The target was a gene transfer agent family protein from Sphingomonadales.

Target sequence: MSGANGARGEAALELGGERLVLRPSFAALVAAEEELGPLFSLVERAADGKLSLAEMAGLFWHCLAEPPAGLTREALGEAIVAAGLATLTPVLRGILGQILGGR

Starting antibody Fv, with heavy and light chains each numbered sequentially: VH: EVQLVQSGAEVKKPGESLKISCKGSGYIFEDYDTGWVRQMPGKGLEWMGDIFTKTSETTYSEKFKVQVTISADKSISTAYLQWSSLKASDTAMYYCARDFGGGGGVFVIIYGYWGQGTLVTVSS VL: DIVMTQTPLSLSVTPGQPASISCRSSQSDLGSILKYFLHWYLQKPGQSPQLLIYKASNRASGVPDRFSGSGSGTDFTLKISRVEAEDVGVYYCSQTMLLPFTFGQGTKVEIK

All structures and effects described here were computed, and none was measured experimentally.

The first mutant combined heavy p.Phe107Asp with light p.Ile33Val. Heavy Phe107, in CDR-H3, lay against target Ala46, Ala47, Arg93 and Leu96, while light Ile33, in CDR-L1, grazed target Val43 and Leu100. The mutant was a far poorer predicted binder than the starting design and could not be placed reliably on the target. A carboxylate probably suited this largely nonpolar patch badly.

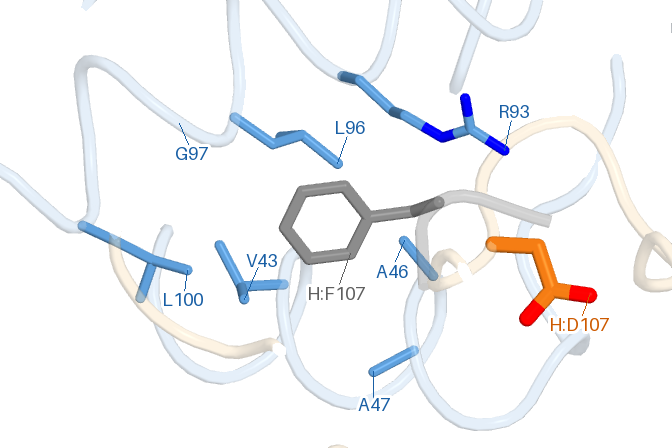
Heavy p.Phe107Asp is overlaid on the earlier pose, with the old side chain gray, the new one orange and target residues, including Ala46, Arg93 and Leu96, blue. Here and below, any dashes link polar atoms that lie close in one sampled model; the text follows the consensus of the predictions, so the two can differ.

Heavy p.Phe52Ala and light p.Tyr36Thr came next. Heavy Phe52, in CDR-H2, rested on target Pro90; light Tyr36, in CDR-L1, hydrogen-bonded to target Glu44 and touched Ala47 and Asp48. The swaps were expected to hurt greatly. No dependable pose emerged, possibly because two small side chains could not cover the surface that two rings had.

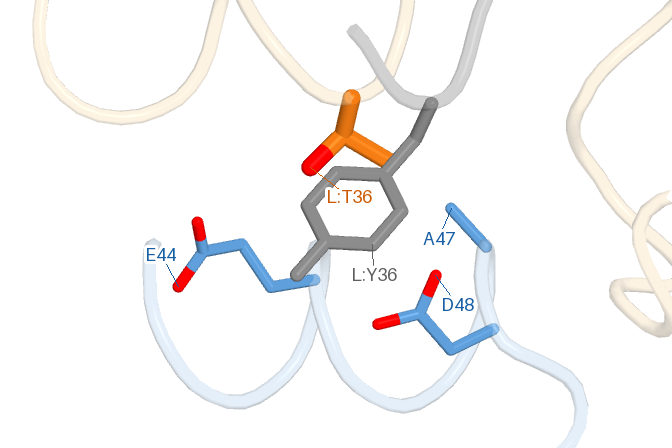
Light p.Tyr36Thr is shown with target Glu44, Ala47 and Asp48.

Another mutant carried heavy p.Phe107Glu, light p.Ile33Met and light p.Phe37Leu. Both phenylalanines had contacted target Ala47, and the isoleucine had brushed target Val43 and Leu100. This was a much poorer predicted binder. Its pose was unresolved, but charge at heavy position 107 was again a plausible cause.

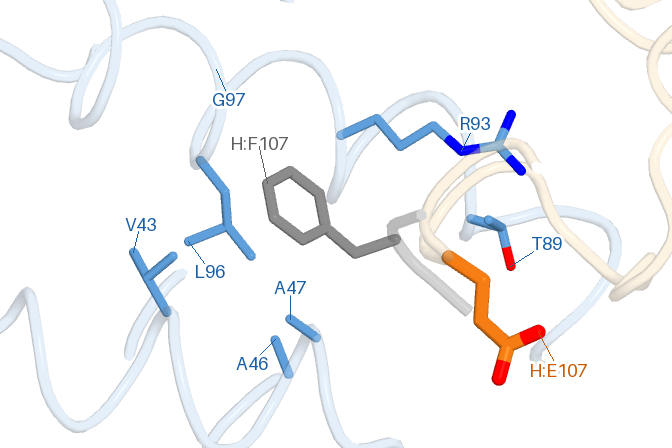
Heavy p.Phe107Glu is overlaid on the earlier pose near target Ala46, Ala47, Arg93 and Leu96.

Heavy p.Phe107Pro and light p.Tyr36Ser replaced the rings that met target Leu96 and Glu44, respectively. The pair was expected to hurt, and its placement was uncertain. Neither swap added charge, which suggested that lost aromatic surface mattered too, although proline may also have distorted the loop.

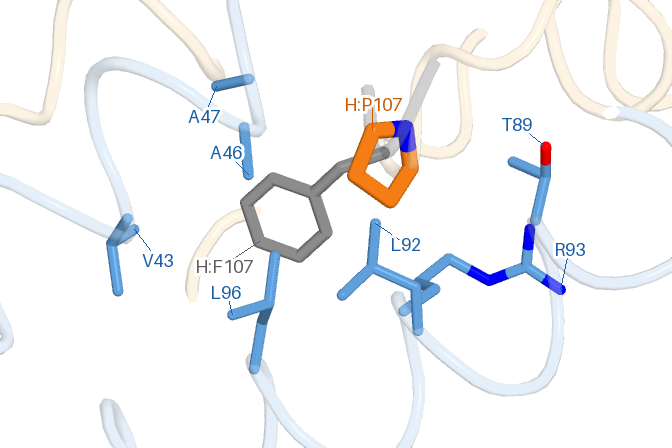
Heavy p.Phe107Pro is shown with target Ala46, Ala47, Arg93 and Leu96.

Heavy p.Gly104Tyr and p.Gly105Trp were combined with light p.Tyr36Lys. Both CDR-H3 glycines had skimmed target Leu85, the second also Ala46, while the light tyrosine had hydrogen-bonded to target Glu44. The result was a far better predicted binder and became the parent sequence for subsequent swaps. In a shifted pose, heavy Tyr104 met target Leu85 and Ala86. Heavy Trp105 nestled against target Leu53, Met56, Leu85 and Leu92, its backbone hydrogen-bonding to Thr89. Light Lys36 formed salt bridges with target Glu44 and Asp48, and CDR-H2 gained contacts at target Ala86, Thr87 and Thr89. Hydrophobic burial and charge pairing probably contributed, but their shares could not be separated.

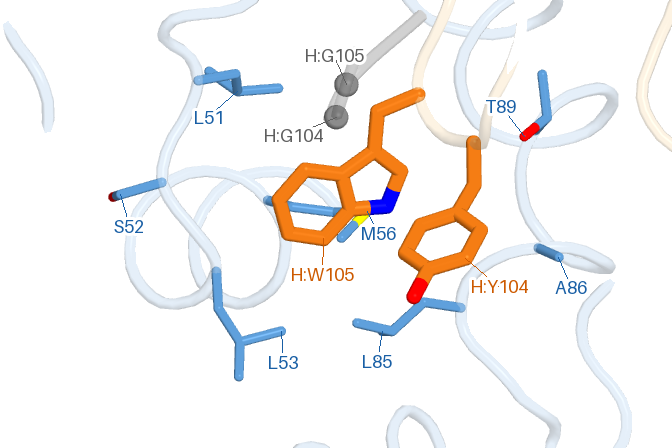
Heavy p.Gly105Trp and p.Gly104Tyr are shown with target Leu53, Met56, Leu85 and Ala86.

Heavy p.Trp105Glu and light p.Lys36Tyr then exchanged the indole beside target Met56 and the lysine paired with target Glu44 and Asp48. These swaps were expected to hurt severely. Heavy Glu105 found no stable contact, and light Tyr36 offered a hydrogen bond to target Glu44 in place of the salt bridges. Heavy Asp99 regained a salt bridge to target Arg93, apparently too little to offset the lost burial and charge pairing.

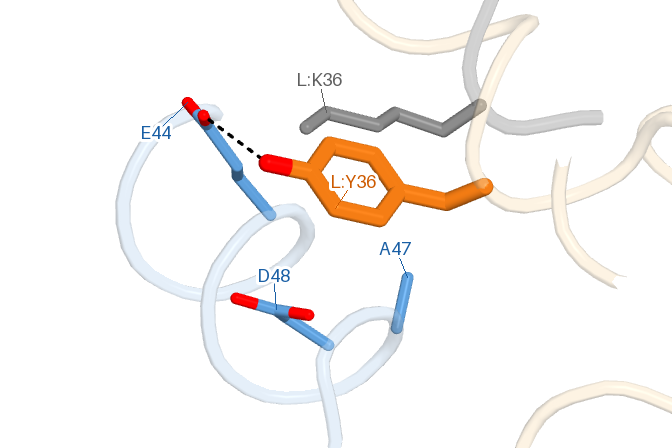
Light p.Lys36Tyr is shown with target Glu44, Ala47 and Asp48.

The next mutant contained heavy p.Phe52Gln, heavy p.Glu57Tyr and light p.Gly31Val. Heavy Phe52 had covered target Thr89 and Pro90, heavy Glu57 had touched that same proline, and light Gly31 had no consistent partner. It was a far poorer predicted binder than the parent sequence. Without a trustworthy pose, the contacts could not explain why.

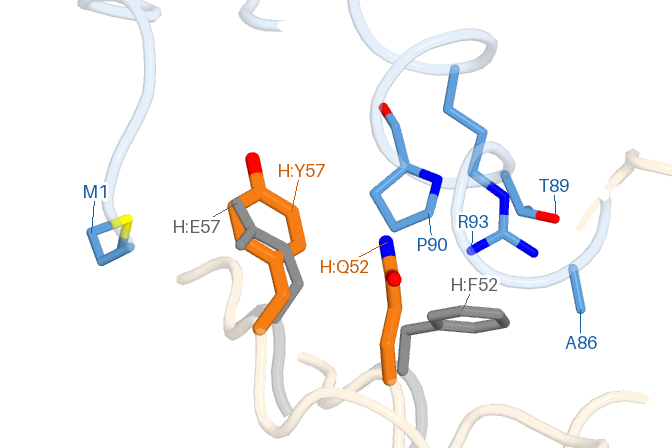
Heavy p.Glu57Tyr and p.Phe52Gln are overlaid on the earlier pose near target Thr89 and Pro90.

Heavy p.Trp105Tyr and p.Phe107Trp altered the rings facing target Met56 and Leu85 at one site and Val43, Leu96 and Leu100 at the other. The mutant was a much poorer predicted binder. Heavy Tyr105 left the hydrophobic patch for target Gly49, while heavy Trp107 gained hydrogen bonds to target Ala46 and Arg93 but missed Leu100. Ring size and shape thus seemed to matter beyond aromatic character alone.

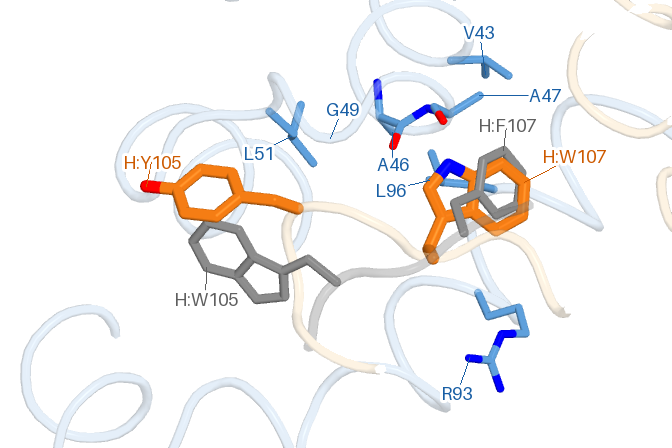
Heavy p.Phe107Trp and p.Trp105Tyr are shown with target Ala46, Gly49, Arg93 and Leu96.

Heavy p.Asp33Glu accompanied light p.Ile33Leu and p.Leu98Gln. The CDR-H1 aspartate had paired with target Arg93, the isoleucine had contacted target Phe40, Glu44 and Leu100, and the CDR-L3 leucine had met target Leu100. Together the swaps were expected to hurt. The salt bridge survived and light Gln98 hydrogen-bonded to the target Leu100 backbone, but light Leu33 retained only target Glu44. Reduced nonpolar packing may have outweighed the added hydrogen bonding.

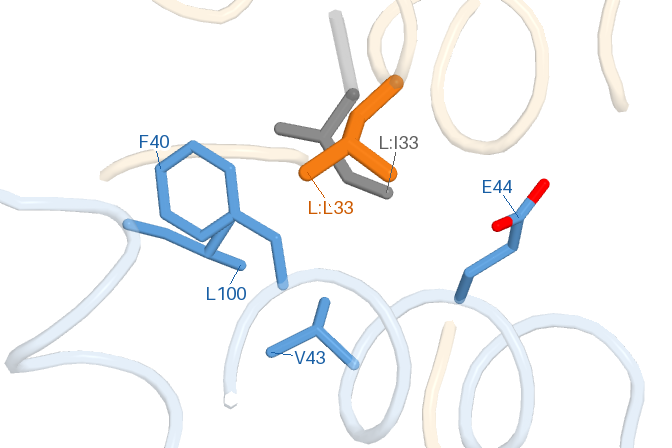
Light p.Ile33Leu is shown with target Phe40, Val43, Glu44 and Leu100.

In CDR-H2, heavy p.Phe52Gln and p.Thr55Met changed the ring over target Thr89 and Pro90 and the threonine beside target Thr87. This mutant was a poorer predicted binder. Heavy Met55 still reached target Thr87, but heavy Gln52 kept only target Pro90, which heavy Glu57 no longer touched. A flexible amide probably covered this surface less well than a ring.

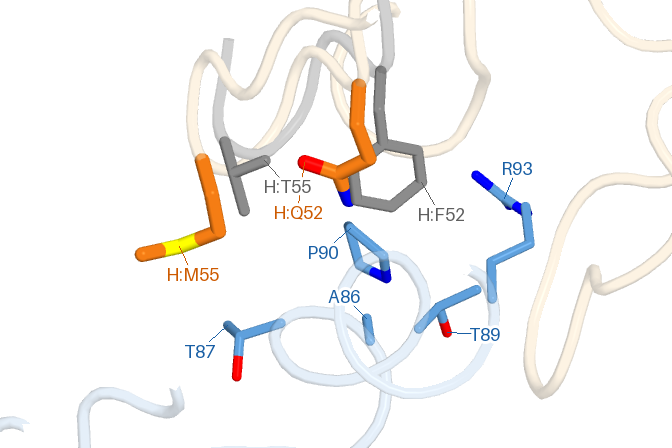
Heavy p.Phe52Gln and p.Thr55Met are shown with target Thr87, Thr89 and Pro90.

Heavy p.Glu57Thr and p.Tyr104Gly replaced one residue lying on target Pro90 and another on target Leu85 and Ala86. The combination was expected to hurt. Heavy Thr57 preserved the proline contact, whereas heavy Gly104 made only a backbone hydrogen bond to target Thr89, and packing thinned elsewhere. Loss of the ring or a more flexible loop may have been responsible.

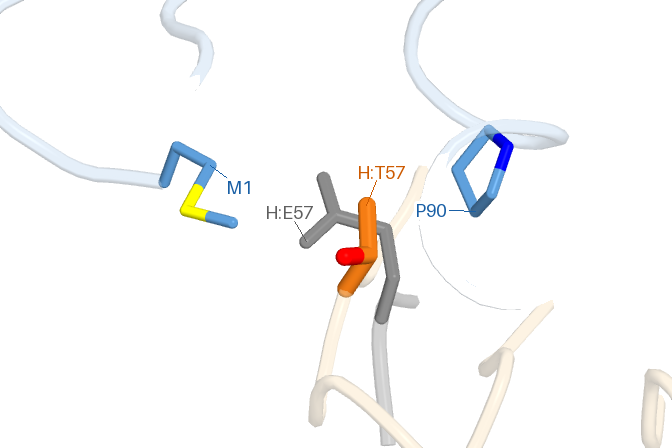
Heavy p.Glu57Thr is shown with target Met1 and Pro90.

Heavy p.Asp33Gly was paired with light p.Phe37Tyr, at positions that had engaged target Arg93 and Leu100, respectively. The outcome was a far poorer predicted binder with no reliable pose. Removing a salt bridge and placing a hydroxyl near a leucine were both plausible costs.

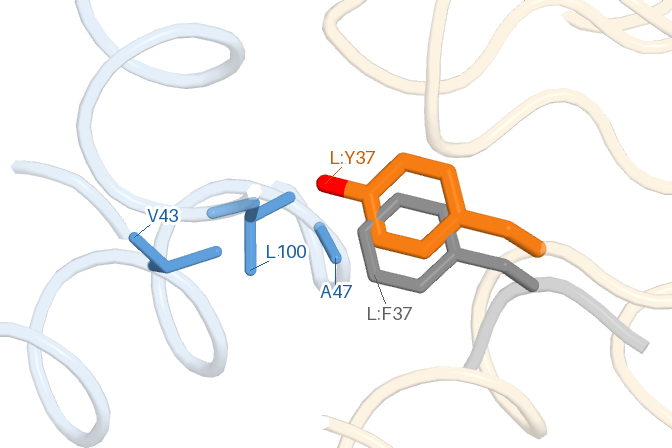
Light p.Phe37Tyr is shown with target Val43, Ala47 and Leu100.

Heavy p.Phe52Tyr and p.Glu57Thr changed two neighbours of target Pro90, the first of which also touched Thr89. The mutant was a better predicted binder and became the parent sequence. Both positions kept their packing, and heavy Tyr52 added a hydrogen bond to the target Ala86 backbone. A retained ring with an extra polar anchor was the likely advantage, although neither swap was tested alone.

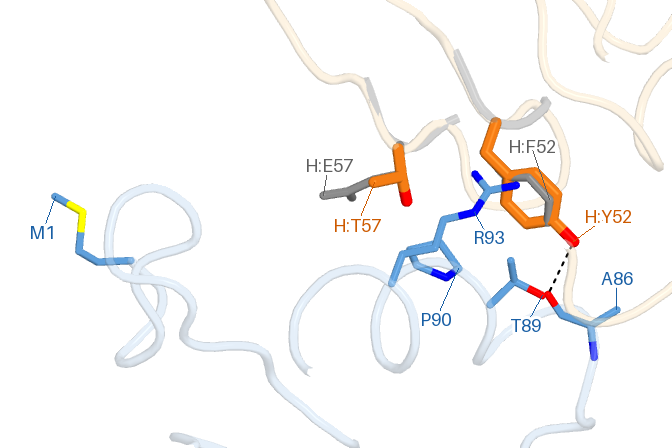
Heavy p.Phe52Tyr and p.Glu57Thr are shown with target Ala86, Thr89 and Pro90.

Heavy p.Phe107Met and light p.Lys36Phe followed. The phenylalanine had spanned target Val43, Ala46, Ala47, Arg93, Leu96 and Leu100, and the lysine had paired with target Asp48. The swaps were expected to hurt substantially. Heavy Met107 reached only target Ala46 and Leu96, and light Phe36 packed without a salt bridge. Hydrophobicity apparently could not substitute for shape and charge.

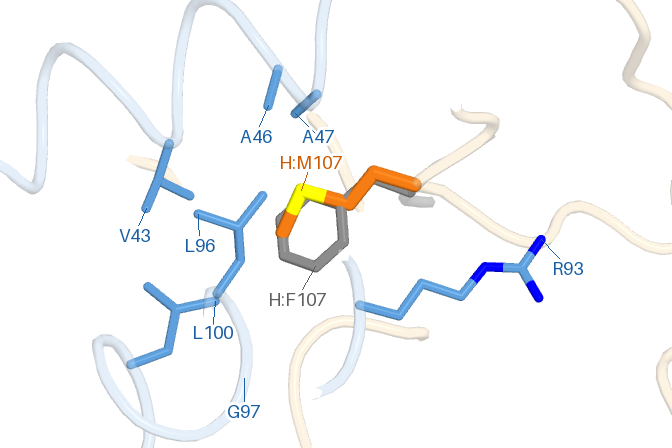
Heavy p.Phe107Met is shown with target Val43, Ala46, Leu96 and Leu100.

Heavy p.Tyr52Thr and p.Trp105Val replaced the tyrosine at target Ala86, Thr89 and Pro90 and the tryptophan at target Met56, Leu85 and Leu92. A much poorer predicted binder resulted. Heavy Thr52 touched only target Pro90 and heavy Val105 only target Leu85, suggesting that these branched side chains were too short.

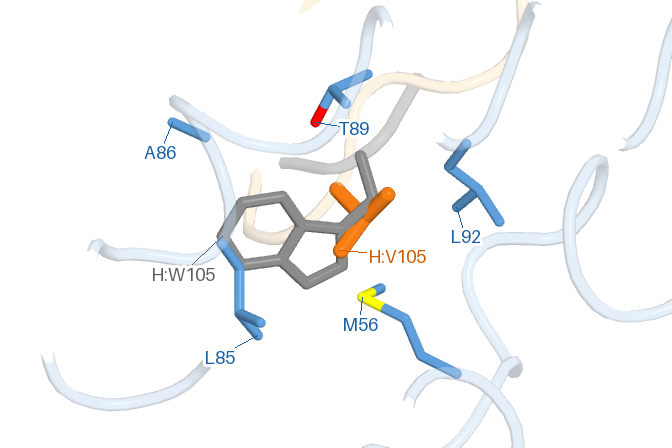
Heavy p.Trp105Val is shown with target Met56, Leu85 and Leu92.

Heavy p.Ile109Gln and light p.Ile33Ser exchanged isoleucines, the first against target Arg93 and the second against target Val43 and Glu44. They were expected to hurt greatly. Heavy Gln109 scarcely reached the arginine, and light Ser33 traded its packing for a hydrogen bond to target Glu44. Other contacts rearranged, but lost nonpolar cover was a likely cost.

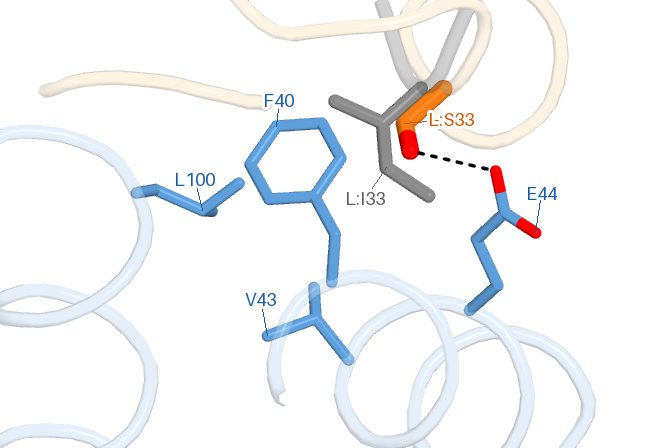
Light p.Ile33Ser is shown with target Phe40, Val43, Glu44 and Leu100.

In CDR-L1, light p.Leu34Gly and p.Lys36Ser changed a leucine with no persistent target contact and the lysine lying across target Glu44, Ala47 and Asp48. This was a far poorer predicted binder. Light Ser36 merely grazed target Ala47, although light Ser32 gained a hydrogen bond to target Glu44. The lost salt bridge and packing probably mattered, and glycine may have loosened the loop.

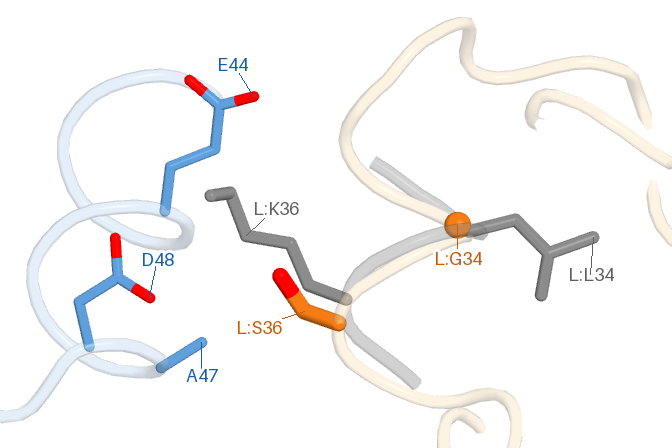
Light p.Lys36Ser and p.Leu34Gly are shown with target Glu44, Ala47 and Asp48.

Light p.Lys36Thr and p.Leu98Asp replaced the partner of target Asp48 and the leucine on target Leu100 and Gly101. The pair was expected to hurt severely. Light Thr36 only brushed target Glu44 and Ala47. New salt bridges joined light Asp98 to target Arg103 and light Lys55 to target Asp48, but seemingly did not repay the lost packing.

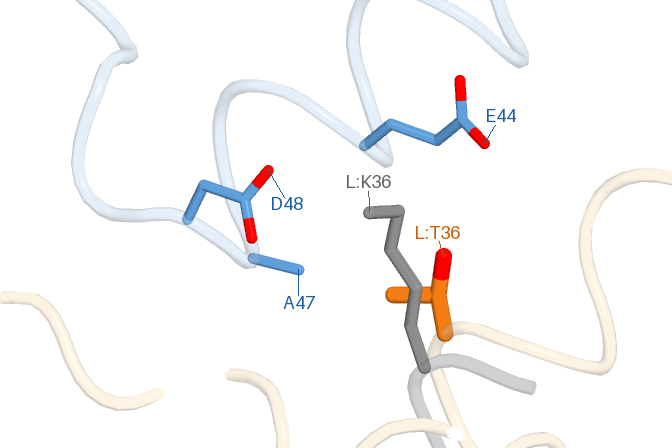
Light p.Lys36Thr is shown with target Glu44, Ala47 and Asp48.

The best design carried heavy p.Phe52Tyr, p.Glu57Thr, p.Gly104Tyr and p.Gly105Trp with light p.Tyr36Lys. It was a far better predicted binder than the starting design, and its interface was modelled with moderate confidence.

Final sequence: VH: EVQLVQSGAEVKKPGESLKISCKGSGYIFEDYDTGWVRQMPGKGLEWMGDIYTKTSTTTYSEKFKVQVTISADKSISTAYLQWSSLKASDTAMYYCARDFGGGYWVFVIIYGYWGQGTLVTVSS VL: DIVMTQTPLSLSVTPGQPASISCRSSQSDLGSILKKFLHWYLQKPGQSPQLLIYKASNRASGVPDRFSGSGSGTDFTLKISRVEAEDVGVYYCSQTMLLPFTFGQGTKVEIK

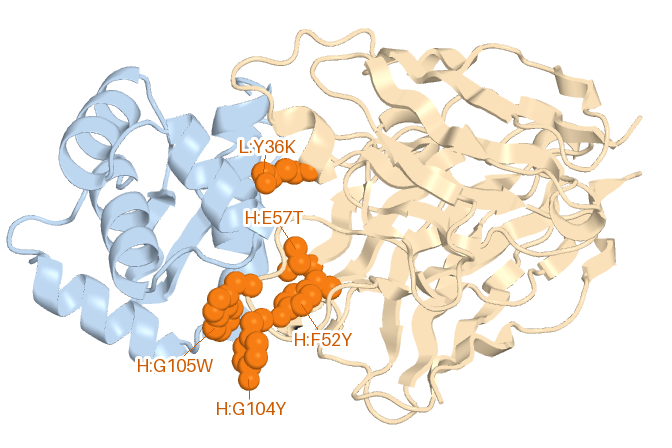
The final complex is shown with the target pale blue, the binder pale orange and side chains that differ from the start as orange spheres.

Because every mutant combined swaps, preferences at single positions remained inferences. The predictions favored well-fitted rings on the target's helices: heavy Trp105 on target Met56, Leu85 and Leu92; heavy Phe107 on the patch around target Ala46 and Leu96; and heavy Tyr52 over target Thr89 and Pro90, hydrogen-bonded to Ala86. Heavy Tyr104 also appeared preferable to glycine, although it made no firm contact in the final model. Around these rings, they favored complementary charges, with light Lys36 facing target Glu44 and Asp48 and heavy Asp33 facing target Arg93, supported by nonpolar packing from heavy Ile109 and light Ile33, Phe37 and Leu98. They disfavored acidic, smaller or differently shaped residues at heavy positions 105 and 107, loss of the ring at heavy position 52, uncharged residues at light position 36, and polar contacts gained at the expense of hydrophobic packing.